Student: The target is an AsnC family transcriptional regulator from Rhodobacterales: MTCVFIQIRCKPGTTYKVADEITLREIHSELYSTSGDFDLLMKVYIPEGQDVGKFINDNLLTIEGIERSLTTLTFKAF

The starting antibody Fv, numbered sequentially along each chain, is: VH: EVQLQQSGAELVKPGASVKLSCTASGFTITYVYVHWVKQRPEKGLEWIGRIRVRAGNTKYDPKFQDKATITADTSSNTAYLQLSSLTSEDTAVYYCAGGVFQLALYWGQGTTLTVSS VL: DIQMTQSPASLSASVGETVTITCRASGNLKKLLAWYQQKQGKSPQLLVYNAVSLLDGVPSRFSGSGSGTQYSLKINSLQPEDFGSYYCQHQYSQQQTFGGGTKLEIK

Folding the sequences together gives this model.
């Protein structure tokens, strides 16, 4: 499993609807609302053998209300 | 190598309880949702419920709400299915499955439970 | 609660034929539907998720389609290793119900 952090920018007025949909699809390990340029921060684990970009595109970016996202791969936890 | 290893076959009497185990290797069980699935002989698959292991919260199909209890022990990397008040209707193979995104990507080999007098 | 109706219950076909299995839901699934294959004596395996997305490593002769309440799994150029049982499943947190299954047998 690969740990990935995803920052999500939502269309105005849609952040809670996007968060609800993420929860109903059981996407996240952890999900937070945030201040700044992004509205949500998500921690998720990607299965081995899957193309990370394709997997995120197919499972996250199909959610209505997401304007853009920024994915950060991780290498080592301290 | 990613694996879900399930406990061995069980033969139990009606009215008893049983606790089936599902141990992850090759990944940490808190990374996934663990689902439990029932399959009676010559029958289809029935979703029992699942646990979001990181938070410990569960959901069950209503028909299993009073029959099944799903737990996990992160220190042993193991999820459990407890079945209570066993009857012959509980005779089945029970699968655990691990996944993310509502997807059951990793399946255990199944545990055969036989409930008989 | 959403009911899943899968058809046909059983199907016989020859190697090289194309088969289609259908799953109908009592409500809109918004394409949150998975297809699983279960070979005799084995655990189920995921083939398709989100109605149309093939899991990496699944042969391209499998394809999923559909929207709303009706979905299909198509197997082109059927191979000997494709026989077994196939199940659709609703992928929503509140209810992850399986269809009744389709047993695919080789003529």
């Amino acid at each position: 499993m690969t740990c990935v952090f995803i920052q999500i920018r939502c269309k105005p007025g849609t952040t809670y609807k996007v968060a609800d949909e993420i929860t109903l699809r059981e996407i996240h390990s952890e999900l937070y609302s945030t201040s700044g340029d992004f509205d949500l921060l998500m921690k998720v684990y990607i299965p081995e053998g899957q193309d990370v970009g394709k997997f995120i595109n197919d499972n996250l970016l199909t959610i209505e209300g997401i304007e853009r996202s920024l994915t950060t791969l991780t290498f080592k936890a301290f | 190598e990613v694996q879900l290893q399930q406990s061995g076959a069980e033969l139990v009497k009606p009215g008893a309880s049983v606790k089936l185990s599902c141990t992850a290797s090759g990944f940490t069980i808190t990374y996934v949702y663990v689902h439990w699935v029932k399959q009676r002989p010559e029958k289809g698959l029935e979703w029992i419920g699942r646990i979001r292991v990181r938070a410990g919260n569960t959901k069950y199909d209503p028909k299993f709400q009073d029959k099944a209890t799903i737990t996990a022990d992160t220190s042993s990397n193991t999820a459990y299915l407890q079945l209570s008040s066993l009857t012959s209707e509980d005779t089945a193979v029970y699968y655990c499955a691990g996944g993310v995104f509502q997807l059951a990507l990793y399946w255990g080999q199944g545990t055969t439970l036989t409930v008989s007098s | 609660d959403i009911q899943m109706t899968q058809s046909p219950a059983s199907l016989s076909a020859s190697v090289g034929e194309t088969v289609t299995i259908t799953c109908r839901a009592s409500g809109n699934l918004k394409k949150l539907l998975a297809w699983y294959q279960q070979k005799q004596g084995k655990s189920p395996q995921l083939l398709v998720y989100n109605a149309v997305s093939l899991l990496d490593g699944v042969p391209s002769r499998f394809s999923g389609s559909g929207s709303g309440t009706q979905y299909s799994l198509k197997i082109n150029s059927l191979q000997p290793e494709d026989f077994g049982s196939y199940y659709c499943q609703h992928q929503y947190s509140q209810q992850q119900t399986f269809g009744g299954g389709t047993k695919l047998e080789i003529k």

How does it sit?

Tutor: Heavy-chain F101 in CDR-H3 lies against target I27, V44, I46, F55 and N59. Heavy-chain Y33 and R50 meet target E26, while light-chain CDR-L2 hydrogen-bonds to target K54, D58 and N59. All structures and binding effects here are computational predictions, not measurements.

Student: My colleague expects heavy-chain F101→H with light-chain Y92→V and S93→D to bind more poorly. Is that true?

Tutor: Yes, far more poorly, by prediction. Heavy-chain F101 occupied a largely hydrophobic patch, and light-chain Y92 touched target E21 and L24. The mutant has no reliable placement, so no substitution can be singled out.

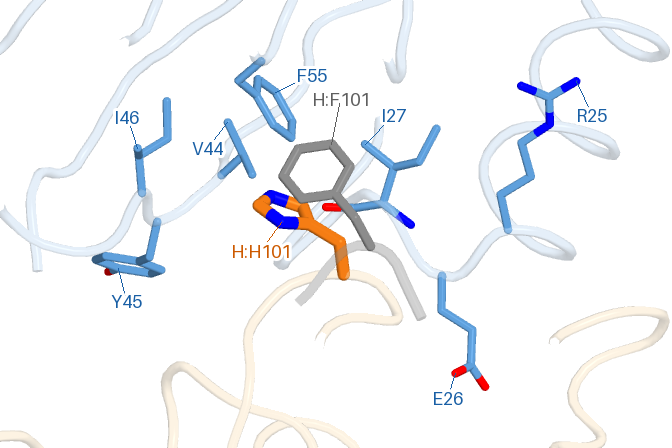
Heavy-chain F101→H near target I27, V44 and F55, with the old side chain gray, the new orange and target residues blue. In every panel, a dashed line is a polar contact in that particular model; the description keeps to bonds found in a majority of the models.

Student: Do heavy-chain Y33→R and R50→W with light-chain S93→Q compromise binding?

Tutor: Yes, predicted binding falls sharply. Again the pose is uncertain, but replacing two partners of target E26, including a salt bridge, is a plausible cause.

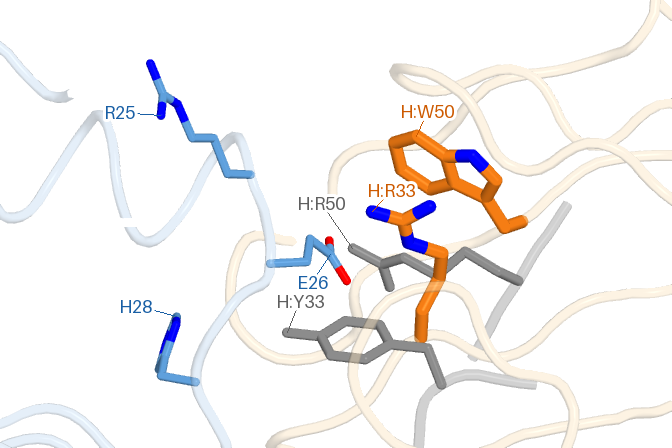
Heavy-chain Y33→R and R50→W near target E26 and H28.

Student: With heavy-chain T28→P, L103→Q and L105→Y, do we lose affinity?

Tutor: No, we gain predicted affinity, and this becomes the best design so far. In CDR-H3, Q103 trades leucine's contact with target F55 for a hydrogen bond to target N59, while the larger Y105 reaches both target P47 and F55. That may add a polar bond while keeping F55 covered. Heavy-chain P28 makes no lasting contact.

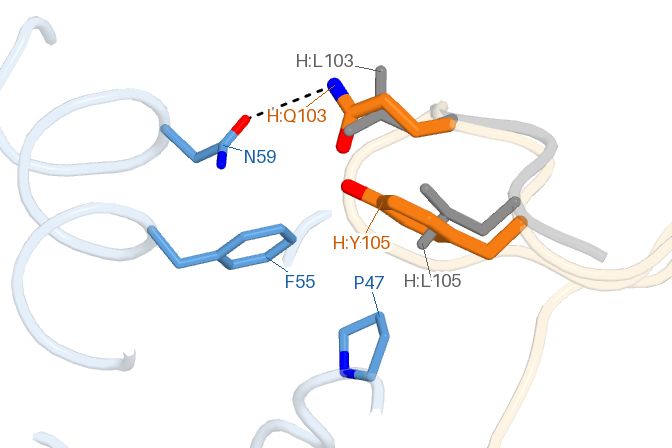
Heavy-chain L103→Q and L105→Y near target P47, F55 and N59.

Student: Light-chain S53→D and Y92→H: stronger or weaker than that design?

Tutor: Weaker, as modelled. Light-chain S53 hydrogen-bonded to target D58, whereas aspartate sets one negative charge beside another, probably unfavorably. Light-chain H92 keeps target L24 but loses E21.

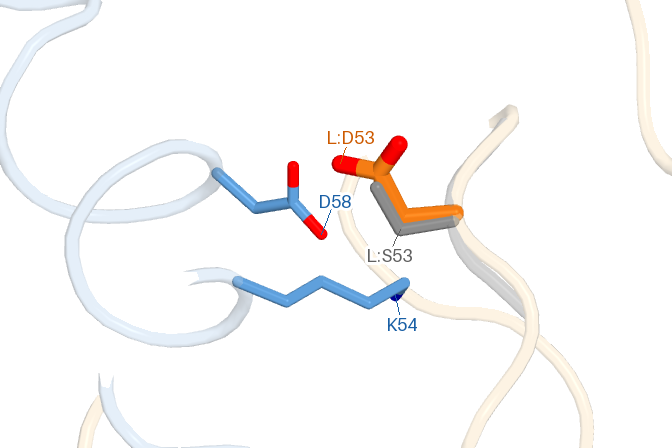
Light-chain S53→D near target K54 and D58.

Student: My colleague thinks heavy-chain F101→A binds more poorly than the best design so far. Do you agree?

Tutor: No, it is predicted to bind far more strongly, and it carries forward. Alanine loses target V44 but keeps the backbone hydrogen bond to target E26 and still touches I27, F55 and N59. The contacts don't explain the gain; perhaps the ring was crowded.

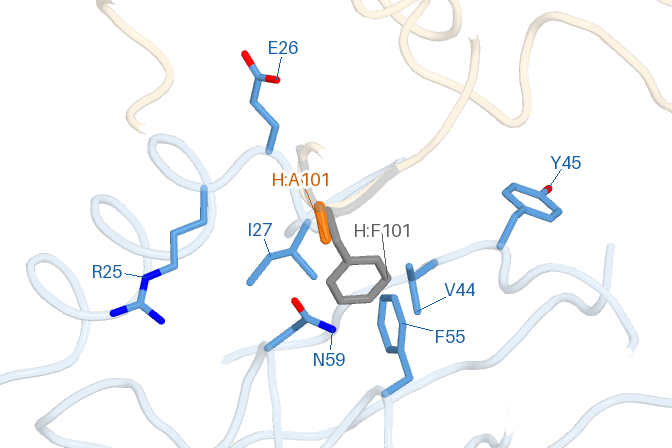
Heavy-chain F101→A near target E26, I27, V44 and F55.

Student: Do heavy-chain V32→M and A101→S compromise binding?

Tutor: Yes, severely, in the prediction. Heavy-chain M32 loses valine's contact with target M1. Heavy-chain S101 keeps target I27 but loses F55, N59 and the E26 backbone bond. A hydroxyl may suit this hydrophobic spot poorly, though either substitution could be responsible.

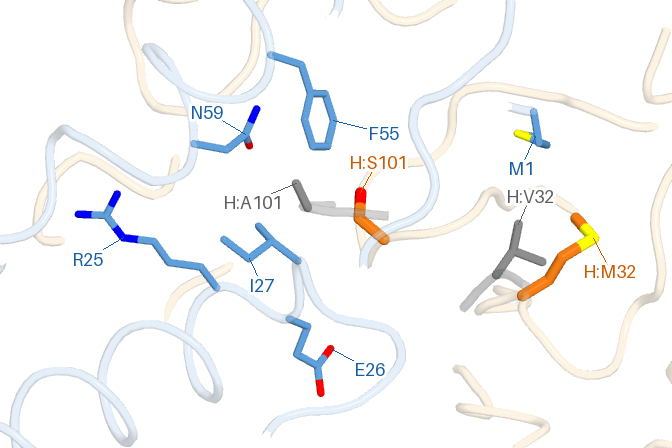
Heavy-chain V32→M and A101→S near target M1, E26 and I27.

Student: If we make heavy-chain R52→K and light-chain Q94→G, does affinity drop?

Tutor: No, computed affinity rises, and both are kept. In CDR-H2, arginine bonded to the backbone of target S29; lysine reaches that of H28 too. Light-chain G94 only grazes the target, but nearby Q91 gains a hydrogen bond to target E26, so either chain may contribute.

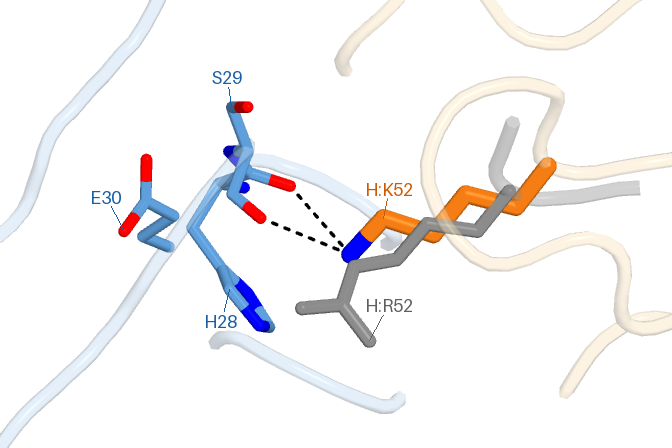
Heavy-chain R52→K near target H28 and S29.

Student: Pick the word for heavy-chain F27→E and Y33→T with light-chain L32→P: stronger or weaker?

Tutor: Weaker, by prediction. Heavy-chain E27 adds a bond to target M1's backbone, but the shorter heavy-chain T33 scarcely reaches target E26, and light-chain P32 loses target R25. The lost packing may outweigh the new bond.

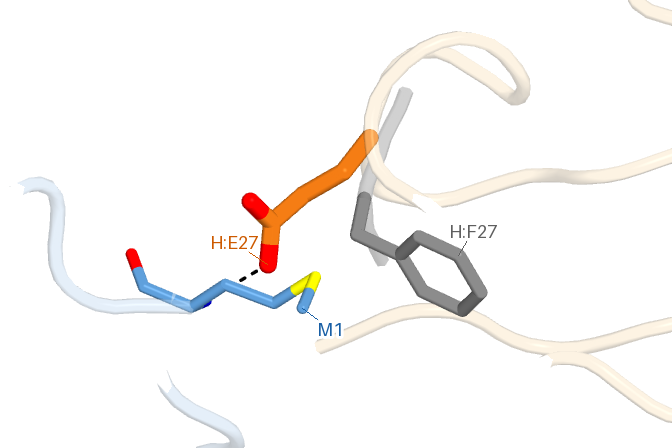
Heavy-chain F27→E beside target M1.

Student: Is my colleague right that heavy-chain Y33→W with light-chain S53→L and Q91→D binds more poorly?

Tutor: Yes, predicted binding is much poorer. Heavy-chain W33 still lies against target E26. However, light-chain L53 cannot hydrogen-bond to target D58, and light-chain D91 replaces a bond to E26 with a like charge. Both acids probably prefer hydrogen-bond donors.

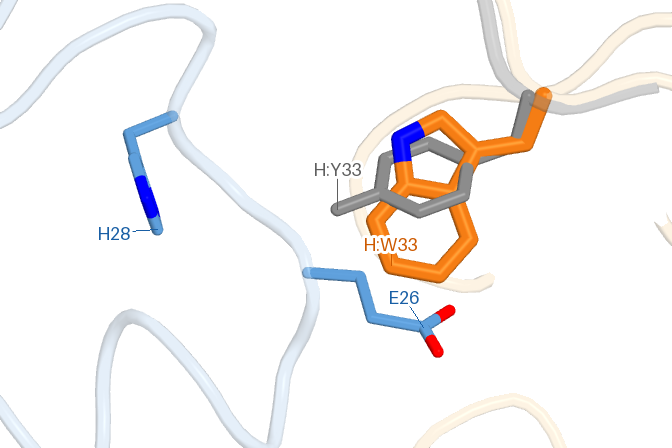
Heavy-chain Y33→W near target E26 and H28.

Student: Does heavy-chain R54→E with light-chain Y49→K and Q91→T compromise binding?

Tutor: Yes, greatly, as modelled. Heavy-chain E54 turns a salt bridge with target E30 into likely repulsion. In the light chain, framework K49 bonds to target Q50, giving up tyrosine's hold on D58, and T91 loses target E26.

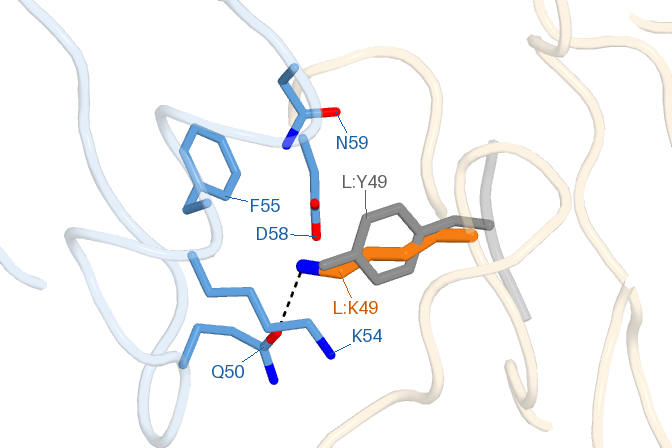
Light-chain Y49→K near target Q50 and D58.

Student: Do we lose affinity with heavy-chain Y31→M and Y33→H plus light-chain Q91→Y?

Tutor: No, predicted affinity holds about level, so the best design so far stands. Heavy-chain M31 covers target M1 and Y45 as tyrosine did. Heavy-chain H33 gains a hydrogen bond to target E26, perhaps offsetting the one lost at light-chain 91.

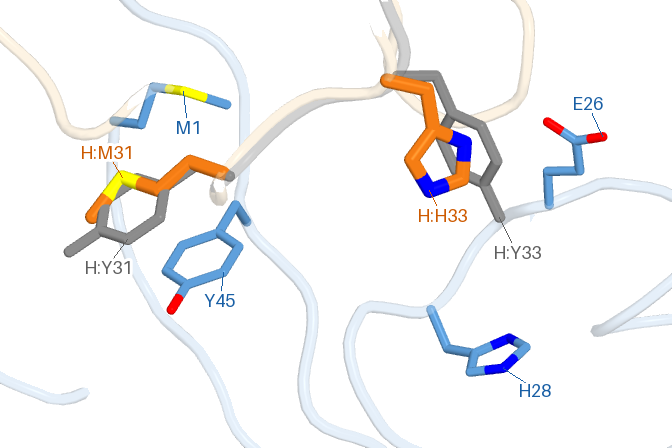
Heavy-chain Y31→M and Y33→H near target M1, Y45 and E26.

Student: Heavy-chain R54→L with light-chain S93→G: stronger or weaker?

Tutor: Neither; they are computed to be about equal, and the mutant is not kept. Leucine gives up the salt bridge to target E30 but also removes a positive charge near target K43, which may compensate. Light-chain G93 retains the backbone bond to target L24.

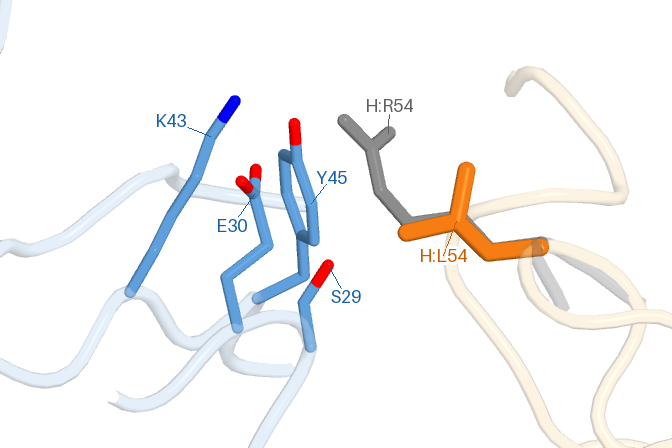
Heavy-chain R54→L near target E30 and K43.

Student: My colleague suspects heavy-chain R54→K, N57→D and Q103→K weaken binding. Your opinion?

Tutor: The prediction agrees. Heavy-chain K54 keeps the salt bridge to target E30, K103 still bonds to target N59, and D57 makes no lasting contact. Light-chain Q91 loses target E26, but the contacts offer no clear explanation.

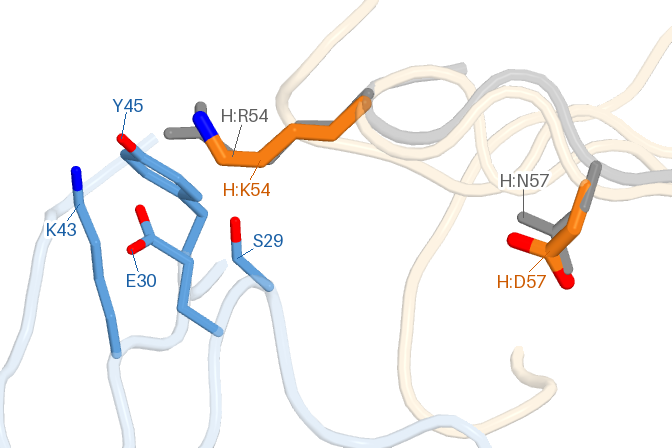
Heavy-chain R54→K and N57→D near target E30 and K43.

Student: Do heavy-chain V53→P, R54→L and A104→L compromise binding?

Tutor: No, they improve predicted binding and are kept. Heavy-chain L54 only brushes target S29 and E30, while P53 and L104 make no lasting contact. Since leucine at 54 appeared in a neutral mutant, the other two may help by shaping their loops. Heavy-chain Y33 and R50 regain contacts with target H28 and E26, respectively.

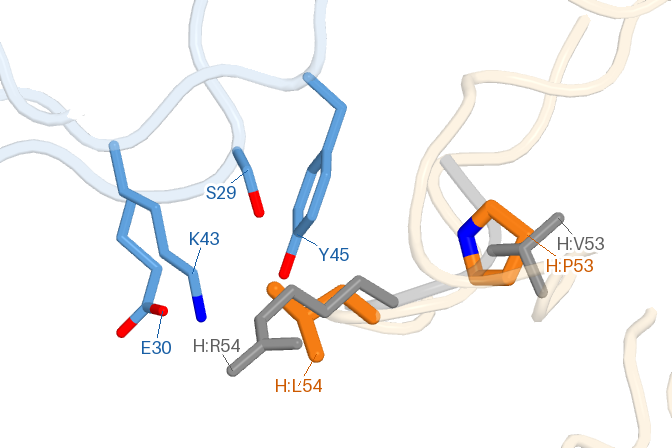
Heavy-chain V53→P and R54→L near target S29 and E30.

Student: With heavy-chain K59→Y and Q103→N plus light-chain Y49→K, do we lose affinity?

Tutor: Yes, predicted affinity falls steeply. Heavy-chain Y59 loses a salt bridge to target E26, and the shorter N103 hardly reaches target N59. Light-chain K49 forms a salt bridge with target D58, apparently too little compensation.

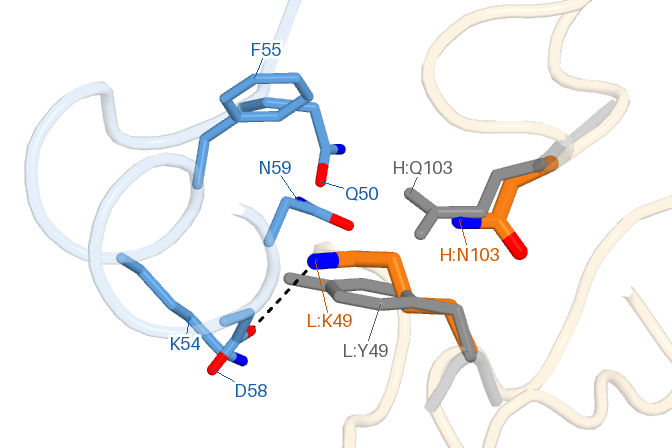
Light-chain Y49→K and heavy-chain Q103→N near target D58 and N59.

Student: Which design is best overall?

Tutor: The one with heavy-chain T28→P, R52→K, V53→P, R54→L, F101→A, L103→Q, A104→L and L105→Y, plus light-chain Q94→G. It has a confidently modelled interface and far stronger predicted binding than the start: VH: EVQLQQSGAELVKPGASVKLSCTASGFPITYVYVHWVKQRPEKGLEWIGRIKPLAGNTKYDPKFQDKATITADTSSNTAYLQLSSLTSEDTAVYYCAGGVAQQLYYWGQGTTLTVSS VL: DIQMTQSPASLSASVGETVTITCRASGNLKKLLAWYQQKQGKSPQLLVYNAVSLLDGVPSRFSGSGSGTQYSLKINSLQPEDFGSYYCQHQYSGQQTFGGGTKLEIK

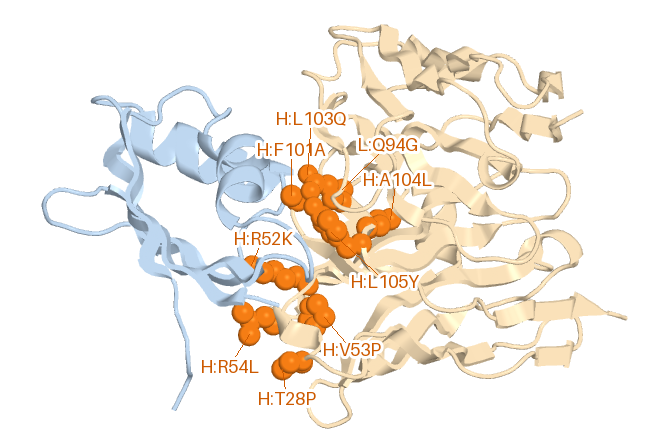
The final complex, with the target pale blue, the binder pale orange and changed side chains as orange spheres.

Student: What does this target want from a binder?

Tutor: The predictions favor alanine at heavy-chain 101, against target I27 and backbone-bonded to E26; this is the only substitution tested alone. They also favor heavy-chain R50, K59 and Y33 around target E26, K52 at target H28 and S29, Q103 reaching target N59, and Y105 over P47. Target M1 suits hydrophobic partners such as heavy-chain V32, and target D58 suits the hydroxyls of light-chain Y49 and S53. The salt bridge to target E30 appears dispensable.

With less certainty, because these substitutions came in groups, the predictions argue against acids facing target E26, E30 or D58, polar side chains at heavy-chain 101, and lysine at light-chain 49.